Target, the CRISPR type III-B/RAMP module-associated protein Cmr5 from Campylobacterales: MSKARIEKYIPEAIKVLNASFSDGIIPKAYNGYISSFGASIVQSGLKPTLALFENKNAQTKEDKSYLSKLILKILPNTQGESLLYYVLENQAKEELLKEEIIDIAIALKLSIRTFKLKD

Starting nanobody (VHH): EVQLVESGGGVVQPGGSLRLSCAASGFTFSDSILYWYRQAAGIERELIASIFISGFRKYVDSVKGRFTISRDNSENTMYLQMNSLRAEDTGLYYCAAIQIGELWFNDSDYWGQGTLVTVSS

Here is the predicted structure of the unmutated complex.
Amino acid sequence: MSKARIEKYIPEAIKVLNASFSDGIIPKAYNGYISSFGASIVQSGLKPTLALFENKNAQTKEDKSYLSKLILKILPNTQGESLLYYVLENQAKEELLKEEIIDIAIALKLSIRTFKLKD
Amino acid sequence: EVQLVESGGGVVQPGGSLRLSCAASGFTFSDSILYWYRQAAGIERELIASIFISGFRKYVDSVKGRFTISRDNSENTMYLQMNSLRAEDTGLYYCAAIQIGELWFNDSDYWGQGTLVTVSS
Repeated sequence: MSKARIEKYIPEAIKVLNASFSDGIIPKAYNGYISSFGASIVQSGLKPTLALFENKNAQTKEDKSYLSKLILKILPNTQGESLLYYVLENQAKEELLKEEIIDIAIALKLSIRTFKLKD
Repeated sequence: EVQLVESGGGVVQPGGSLRLSCAASGFTFSDSILYWYRQAAGIERELIASIFISGFRKYVDSVKGRFTISRDNSENTMYLQMNSLRAEDTGLYYCAAIQIGELWFNDSDYWGQGTLVTVSS
């Protein structure tokens, strides 16, 4: 894992977080969701993880699918509302996307720590 | 053993300046994201400034333009230059570090003991 690779996403992650949480306050649940997201990719793979997190029938305190939307907004040159769909449309580079998505998730984790958190 | 030791706190008049230092040992300082927190009496501890490995800096609105975070990787030391100090800046100032490494989904970080800043008229 390259620190430079992760750090390049920090300015964009902070920009996206500011735009997405306009009061500058982020639900604490996203710390746990990001950790679970990363662990699930390592254990189960990218596509199963995205399917799980984008499952809209879950009754969680905060919307897990919003995490994948944040990642999609940070990912360069992307459009749409579903990171899973983007990956499915780009399967030829899935392994590169997996690495980039993990780096963005780590960058998000580090960036969220610089915001005020709420229960 | 990891250590973060703050220094430079003291008593200062409103409008004055202080420079805090955070001396670090026991971890790879140059691979760490560094933070300053403060805690006033009766208030929850507040993150006020962050400096990333790349040198990217982030401040809370209440200190922007007045405080400057910096790092010297050759001396394993982080600084907080505090200008135009106000009574509401009074509190215990902590440095903290998170090391980016093998356990990238681990939320553990290192903390100092704090240095007291008192801004009194």

The site on Cmr5 is almost entirely helical. Nonpolar residues such as I10, I14, I106 and L110 lie among the charged K3, R5, E7, K109 and R113, with T114 and the loop residue F115 alongside. Both chains are numbered sequentially, with no antibody numbering scheme. All structures and effects on binding here are a model's predictions, presumably sensible estimates, and none has been measured. Each variant is made from and compared with the baseline, the best design so far.

What happens when the nanobody's CDR3 takes the substitution D109E?

Prediction: The variant ranks about level with the starting design, which remains the baseline. Glutamate keeps aspartate's salt bridge to target R113 but no longer rests against that residue. The shared negative charge may matter more than side-chain length.

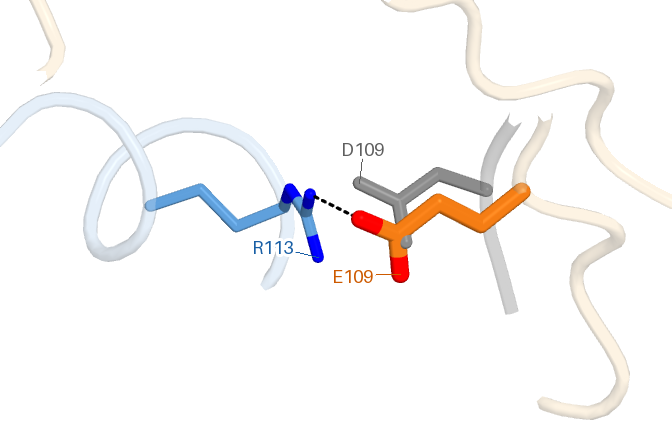
D109E beside target R113, with the old side chain in gray, the new one in orange and the target residue in blue. These views use one predicted model apiece and draw its polar contacts as dashes; the description keeps to bonds found in a majority of the models.

How does the design fare with I33T in CDR1 plus L103E and W104G in CDR3?

Prediction: It outperforms the baseline in silico, and all three substitutions are carried forward. I33 lay against target L110, whereas threonine only grazes L110 and E7. Glycine gives up tryptophan's packing with target I102 and I106, and position 103 has no lasting contact before or after. Meanwhile, binder F105 gains target I102, binder F52 trades target E7 for L110, and binder S54 settles against E7. Removing bulk may let these neighbours seat better, though no single substitution can be credited.

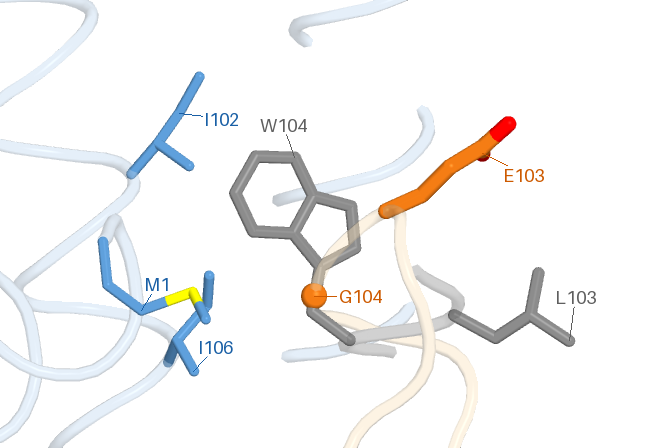
W104G and L103E, shown with target M1, I102 and I106.

What follows from combining Y35W in CDR1 with F52Y and F56L in CDR2?

Prediction: Computed binding goes down sharply. In the baseline, Y35 meets target R113, F52 lies against target I10, I14, L110 and T114, and F56 covers target I10, P11 and I14. The variant cannot be placed reliably, so its contacts are unknown. An added hydroxyl and a lost ring might suit this largely nonpolar patch poorly, but the bulkier tryptophan could also be responsible.

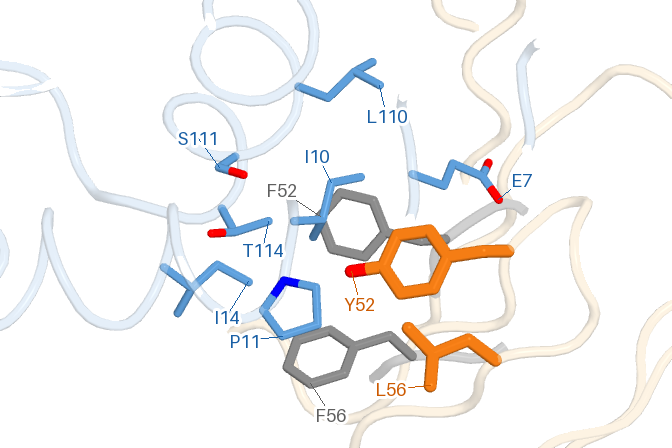
F52Y and F56L among target I10, P11, I14, L110 and T114.

What does K58R in CDR2 do on its own?

Prediction: Predicted affinity is lower, so lysine stays. Both side chains lie along target I14, T114 and F115, but lysine's hydrogen bond to the T114 backbone gives way to a different hydrogen bond with that residue. Since the charge is unchanged, the shape of the side-chain tip probably matters.

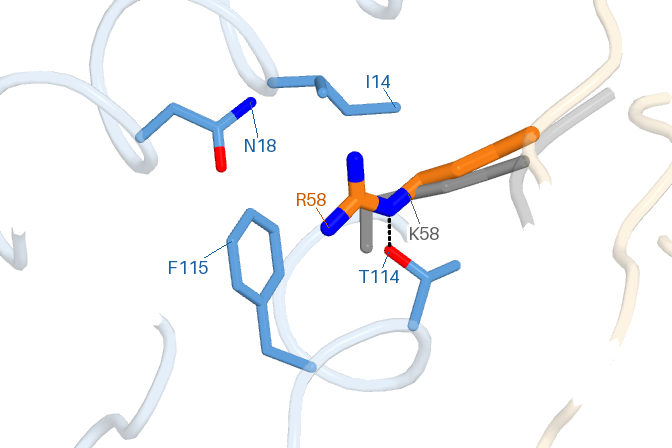
K58R with target I14, N18, T114 and F115.

Where does a variant with K58W in CDR2 and F105I in CDR3 rank?

Prediction: It ranks far lower than the baseline. Tryptophan still touches target T114 but loses the backbone hydrogen bond, along with I14 and F115. Binder F105 had spanned target I34, G38, I102, A105 and I106, with a backbone hydrogen bond to K109, whereas isoleucine reaches only A39. New contacts nearby, including binder E103 with target V42, apparently cannot offset losses in both loops.

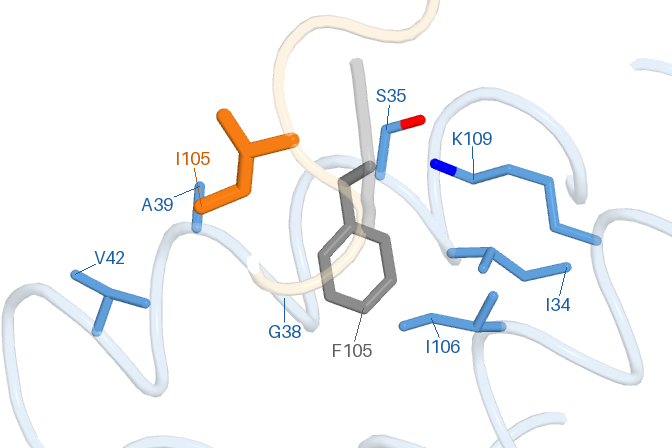
F105I near target I34, G38, A39, I106 and K109.

And if F105I is paired with F52L in CDR2?

Prediction: This variant is a poorer predicted binder than the baseline. Leucine retains target I10 but lets go of I14, L110 and T114, while isoleucine touches just G38 and A39 of the target. Binder F56 also loses target P11. Both replacements are hydrophobic, which suggests that the breadth of the rings matters, although their effects are not separated.

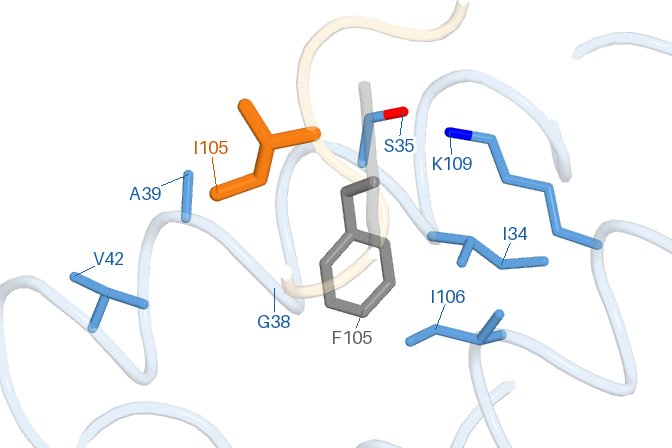
F105I with target S35, G38, A39, V42 and I106.

What is the effect of Y35L in CDR1 together with I98L in CDR3?

Prediction: Computed binding goes up, and this variant becomes the baseline. Y35 leaned on target R113, whereas leucine only brushes R113 and T114. L98 keeps isoleucine's contact with target R113 and adds the nonpolar L110. Elsewhere, binder F52 gains target S111, binder I100 gains target K109, and binder F105 forms a backbone hydrogen bond with target S35. Together the leucines may allow a closer fit.

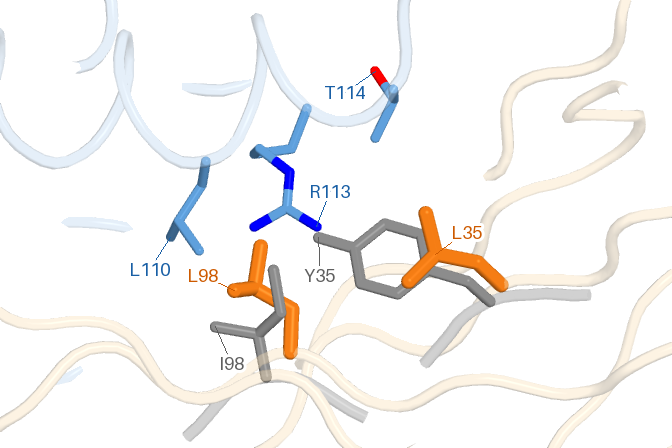
I98L and Y35L beside target L110, R113 and T114.

How do I53E in CDR2 and D109E in CDR3 affect the ranking?

Prediction: It hardly moves, and neither substitution is kept. Like isoleucine, E53 contacts target E7, and it also reaches K3, but it brings a negative charge close to E7's own. Binder F105 loses its hydrogen bond to target S35, while binder E109 preserves the salt bridge to target R113. Gains and losses may roughly cancel.

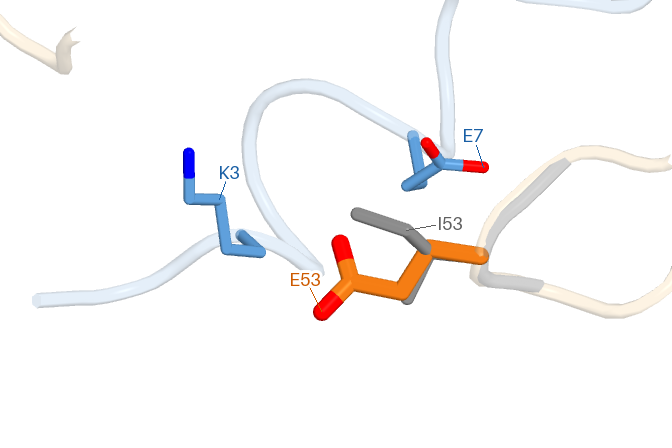
I53E next to target K3 and E7.

What does D109E do alone in the present baseline?

Prediction: Predicted affinity is essentially unchanged, so aspartate stays. Either acid at this CDR3 position pairs with target R113, consistent with a salt bridge that tolerates a little extra length.

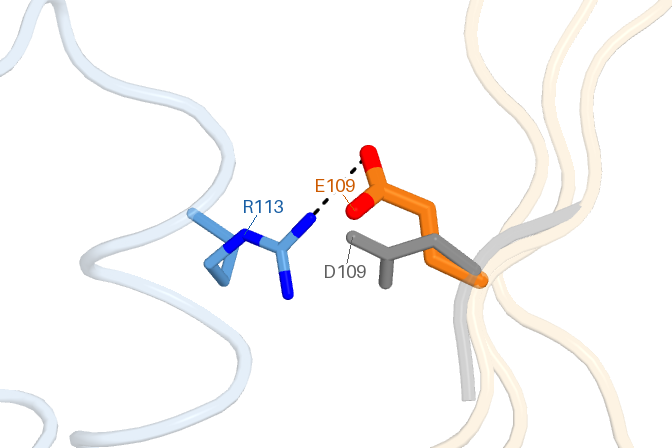
D109E and target R113.

How does I53A in CDR2 compare with the baseline?

Prediction: It is a better predicted binder and is carried forward. Alanine stays against target E7, as isoleucine did, and makes a backbone hydrogen bond with it. In CDR3, binder I100 gains target I106, and binder E102 forms a salt bridge with target R5. The gain belongs to this one substitution, plausibly because a small side chain lets the nanobody settle closer to the helix.

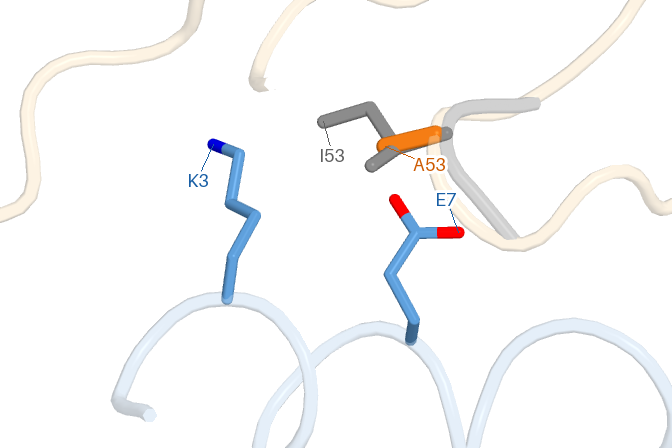
I53A beside target K3 and E7.

What happens with I100E in CDR3?

Prediction: The variant underperforms in silico by a wide margin. Isoleucine nestled among target I106, K109 and L110, and glutamate keeps only L110. Binder L98 also loses target L110, and binder E102 loses target I6 and I106. Despite the nearby lysine, this spot seems to call for nonpolar packing, and a carboxylate is costly to shield from water.

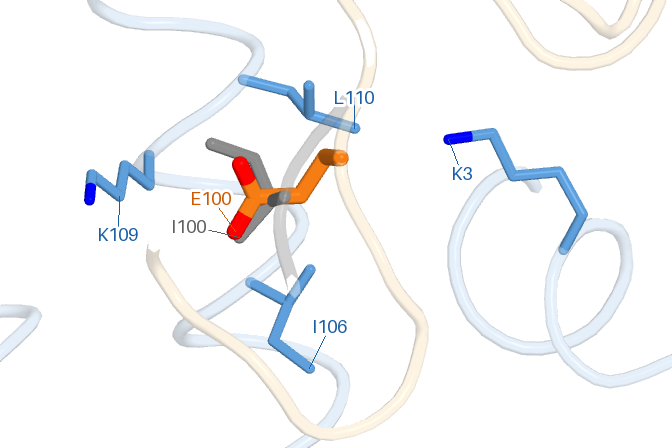
I100E among target K3, I106, K109 and L110.

What comes of T33V in CDR1 combined with A53I in CDR2?

Prediction: The pair ranks lower. Valine rests on target L110, which threonine only skimmed, and isoleucine adds target K3 while keeping the E7 contacts. However, binder I100 loses target K109, and binder E102 loses target I6 and the R5 salt bridge. That bridge appeared with alanine at 53, so extra bulk here may come at the expense of CDR3.

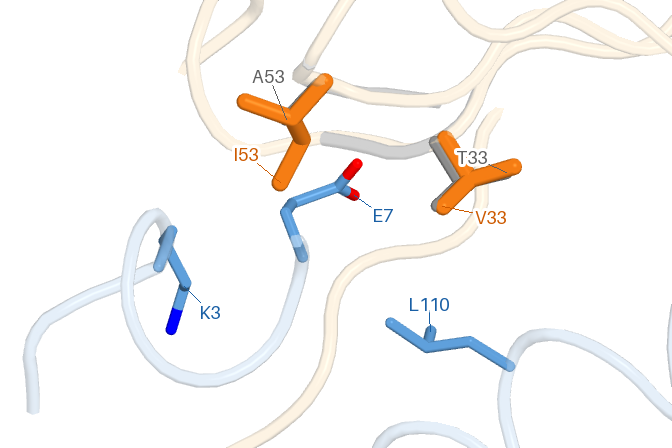
A53I and T33V with target K3, E7 and L110.

How does K58R in CDR2 fare alongside I100L and G104L in CDR3?

Prediction: Computed binding goes down. Arginine keeps the hydrogen bond to the target's T114 backbone and adds one to N18, but no longer lies against T114. L100 exchanges target K109 for K3, and L104 reaches target G38 and I106, where glycine had no stable contact. Binder E102 loses target R5, I6 and I106, perhaps displaced by the leucines. K58R ranked lower by itself earlier, so the leucines' share is uncertain.

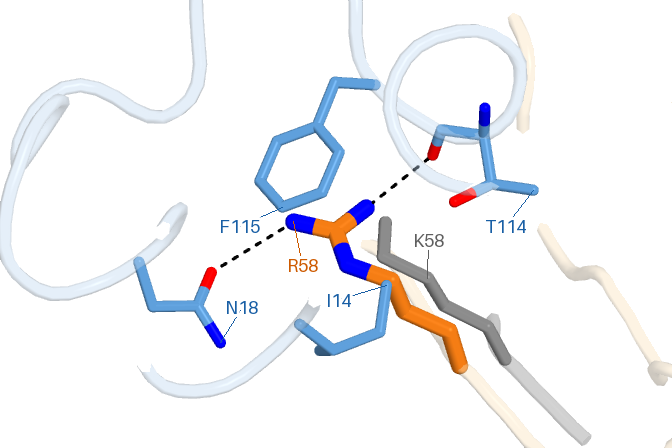
K58R near target I14, N18, T114 and F115.

What do L35W in CDR1 and K58V in CDR2 do together?

Prediction: Predicted affinity is much lower. Valine retains target I14 and T114 but loses F115, and its side chain cannot donate lysine's hydrogen bond. Tryptophan presses against target R113, which L35 scarcely reached, while binder L98 loses both R113 and L110 of the target. The large ring may crowd L98 out, though either substitution could drive the drop.

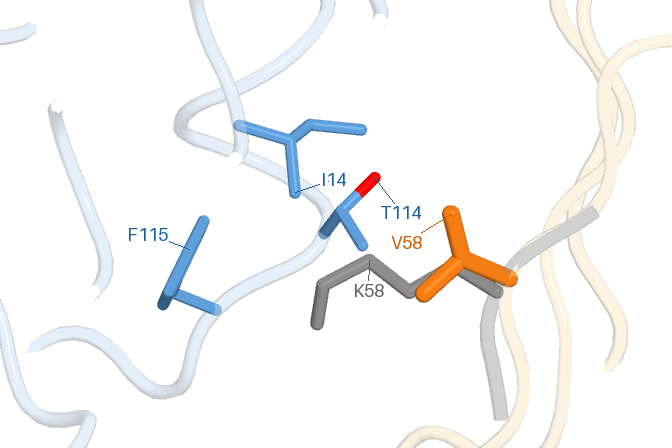
K58V beside target I14, T114 and F115.

Where do S50M and A53K in CDR2, with L98I in CDR3, leave the design?

Prediction: It is a far poorer predicted binder. Methionine adds target R113 to serine's contact with T114, lysine touches target E7 without alanine's backbone hydrogen bond, and I98 loses target L110. Binder F52 also leaves target S111 and T114, and binder K58 loses its bond to the T114 backbone. Crowding by methionine is one possible cause among these changes.

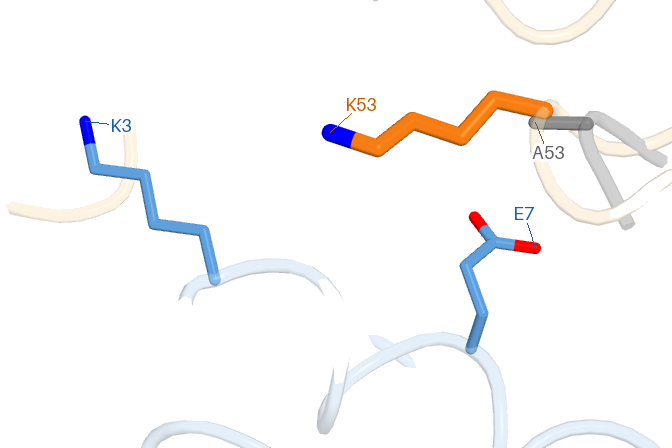
A53K with target K3 and E7.

What results from F52H in CDR2 with I100T and D107N in CDR3?

Prediction: The variant ranks far lower. F52 and I100 had covered much of the target's nonpolar surface, including I10, I14, I106 and L110, and D107 formed salt bridges with target K109 and R113. No dependable arrangement emerges for the variant, so new contacts cannot explain the result. Losing both hydrophobic surface and a negative charge is a plausible reason.

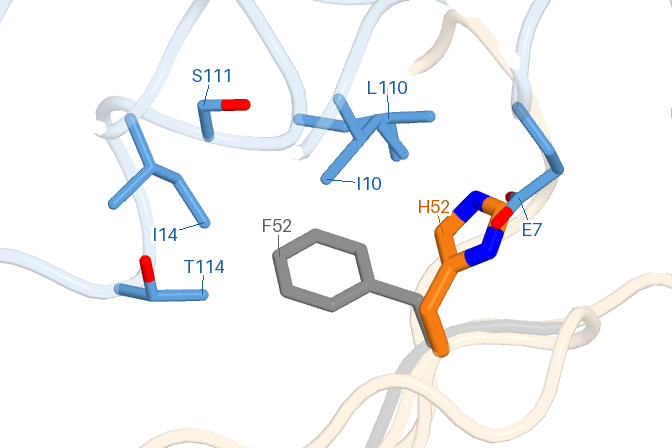
F52H, with the variant laid onto the earlier design's pose, near target I10, I14, L110 and T114.

How does the design respond to S50N in CDR2 and D107Y in CDR3?

Prediction: It underperforms the baseline in silico. Asparagine touches target T114 as serine did. Tyrosine lies against target K109 and L110 and hydrogen-bonds to their backbone, but gives up aspartate's salt bridges to K109 and R113. Binder E102 also loses its pairing with target R5. Charge pairing may be worth more here than added packing, though D107Y is not tested alone.

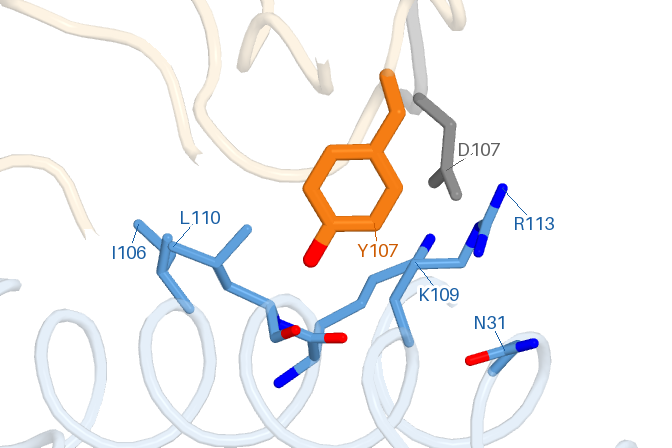
D107Y among target N31, I106, K109, L110 and R113.

The best design overall is the baseline established by I53A. It carries I33T, Y35L, I53A, I98L, L103E and W104G, ranks far higher than the starting nanobody, and has a confidently predicted interface.

Final sequence: EVQLVESGGGVVQPGGSLRLSCAASGFTFSDSTLLWYRQAAGIERELIASIFASGFRKYVDSVKGRFTISRDNSENTMYLQMNSLRAEDTGLYYCAALQIGEEGFNDSDYWGQGTLVTVSS

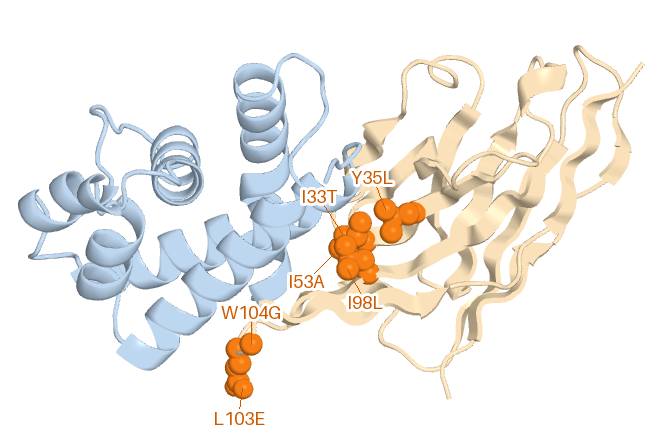
The whole final complex, with the target in pale blue, the binder in pale orange and side chains that differ from the start as orange spheres.

Against Cmr5, the predictions favor nonpolar side chains at the heart of the interface. Binder F52 and F56 together cover target I10, P11, I14 and L110, while binder F105 spans the surface around target I34, G38 and I106. The aliphatic L98 and I100 of the binder both meet target L110. Around them, the favored polar partners are binder K58 for the target's T114 backbone, binder S54 for target E7, binder E102 for target R5, and binder D107 for target K109 and R113. Either acid serves at binder position 109.

The predictions also favor modest size at neighbouring binder positions, most clearly alanine at 53 and, on the evidence of combined substitutions, threonine at 33, leucine at 35 and glycine at 104. They argue against glutamate at 100 and against replacing K58, even with arginine. With less certainty about individual causes, they disfavor tryptophan at 35, larger residues at 50, and giving up F52, F105 or the charge of D107. Above all, they caution against adding a local contact at the cost of those the other loops already make.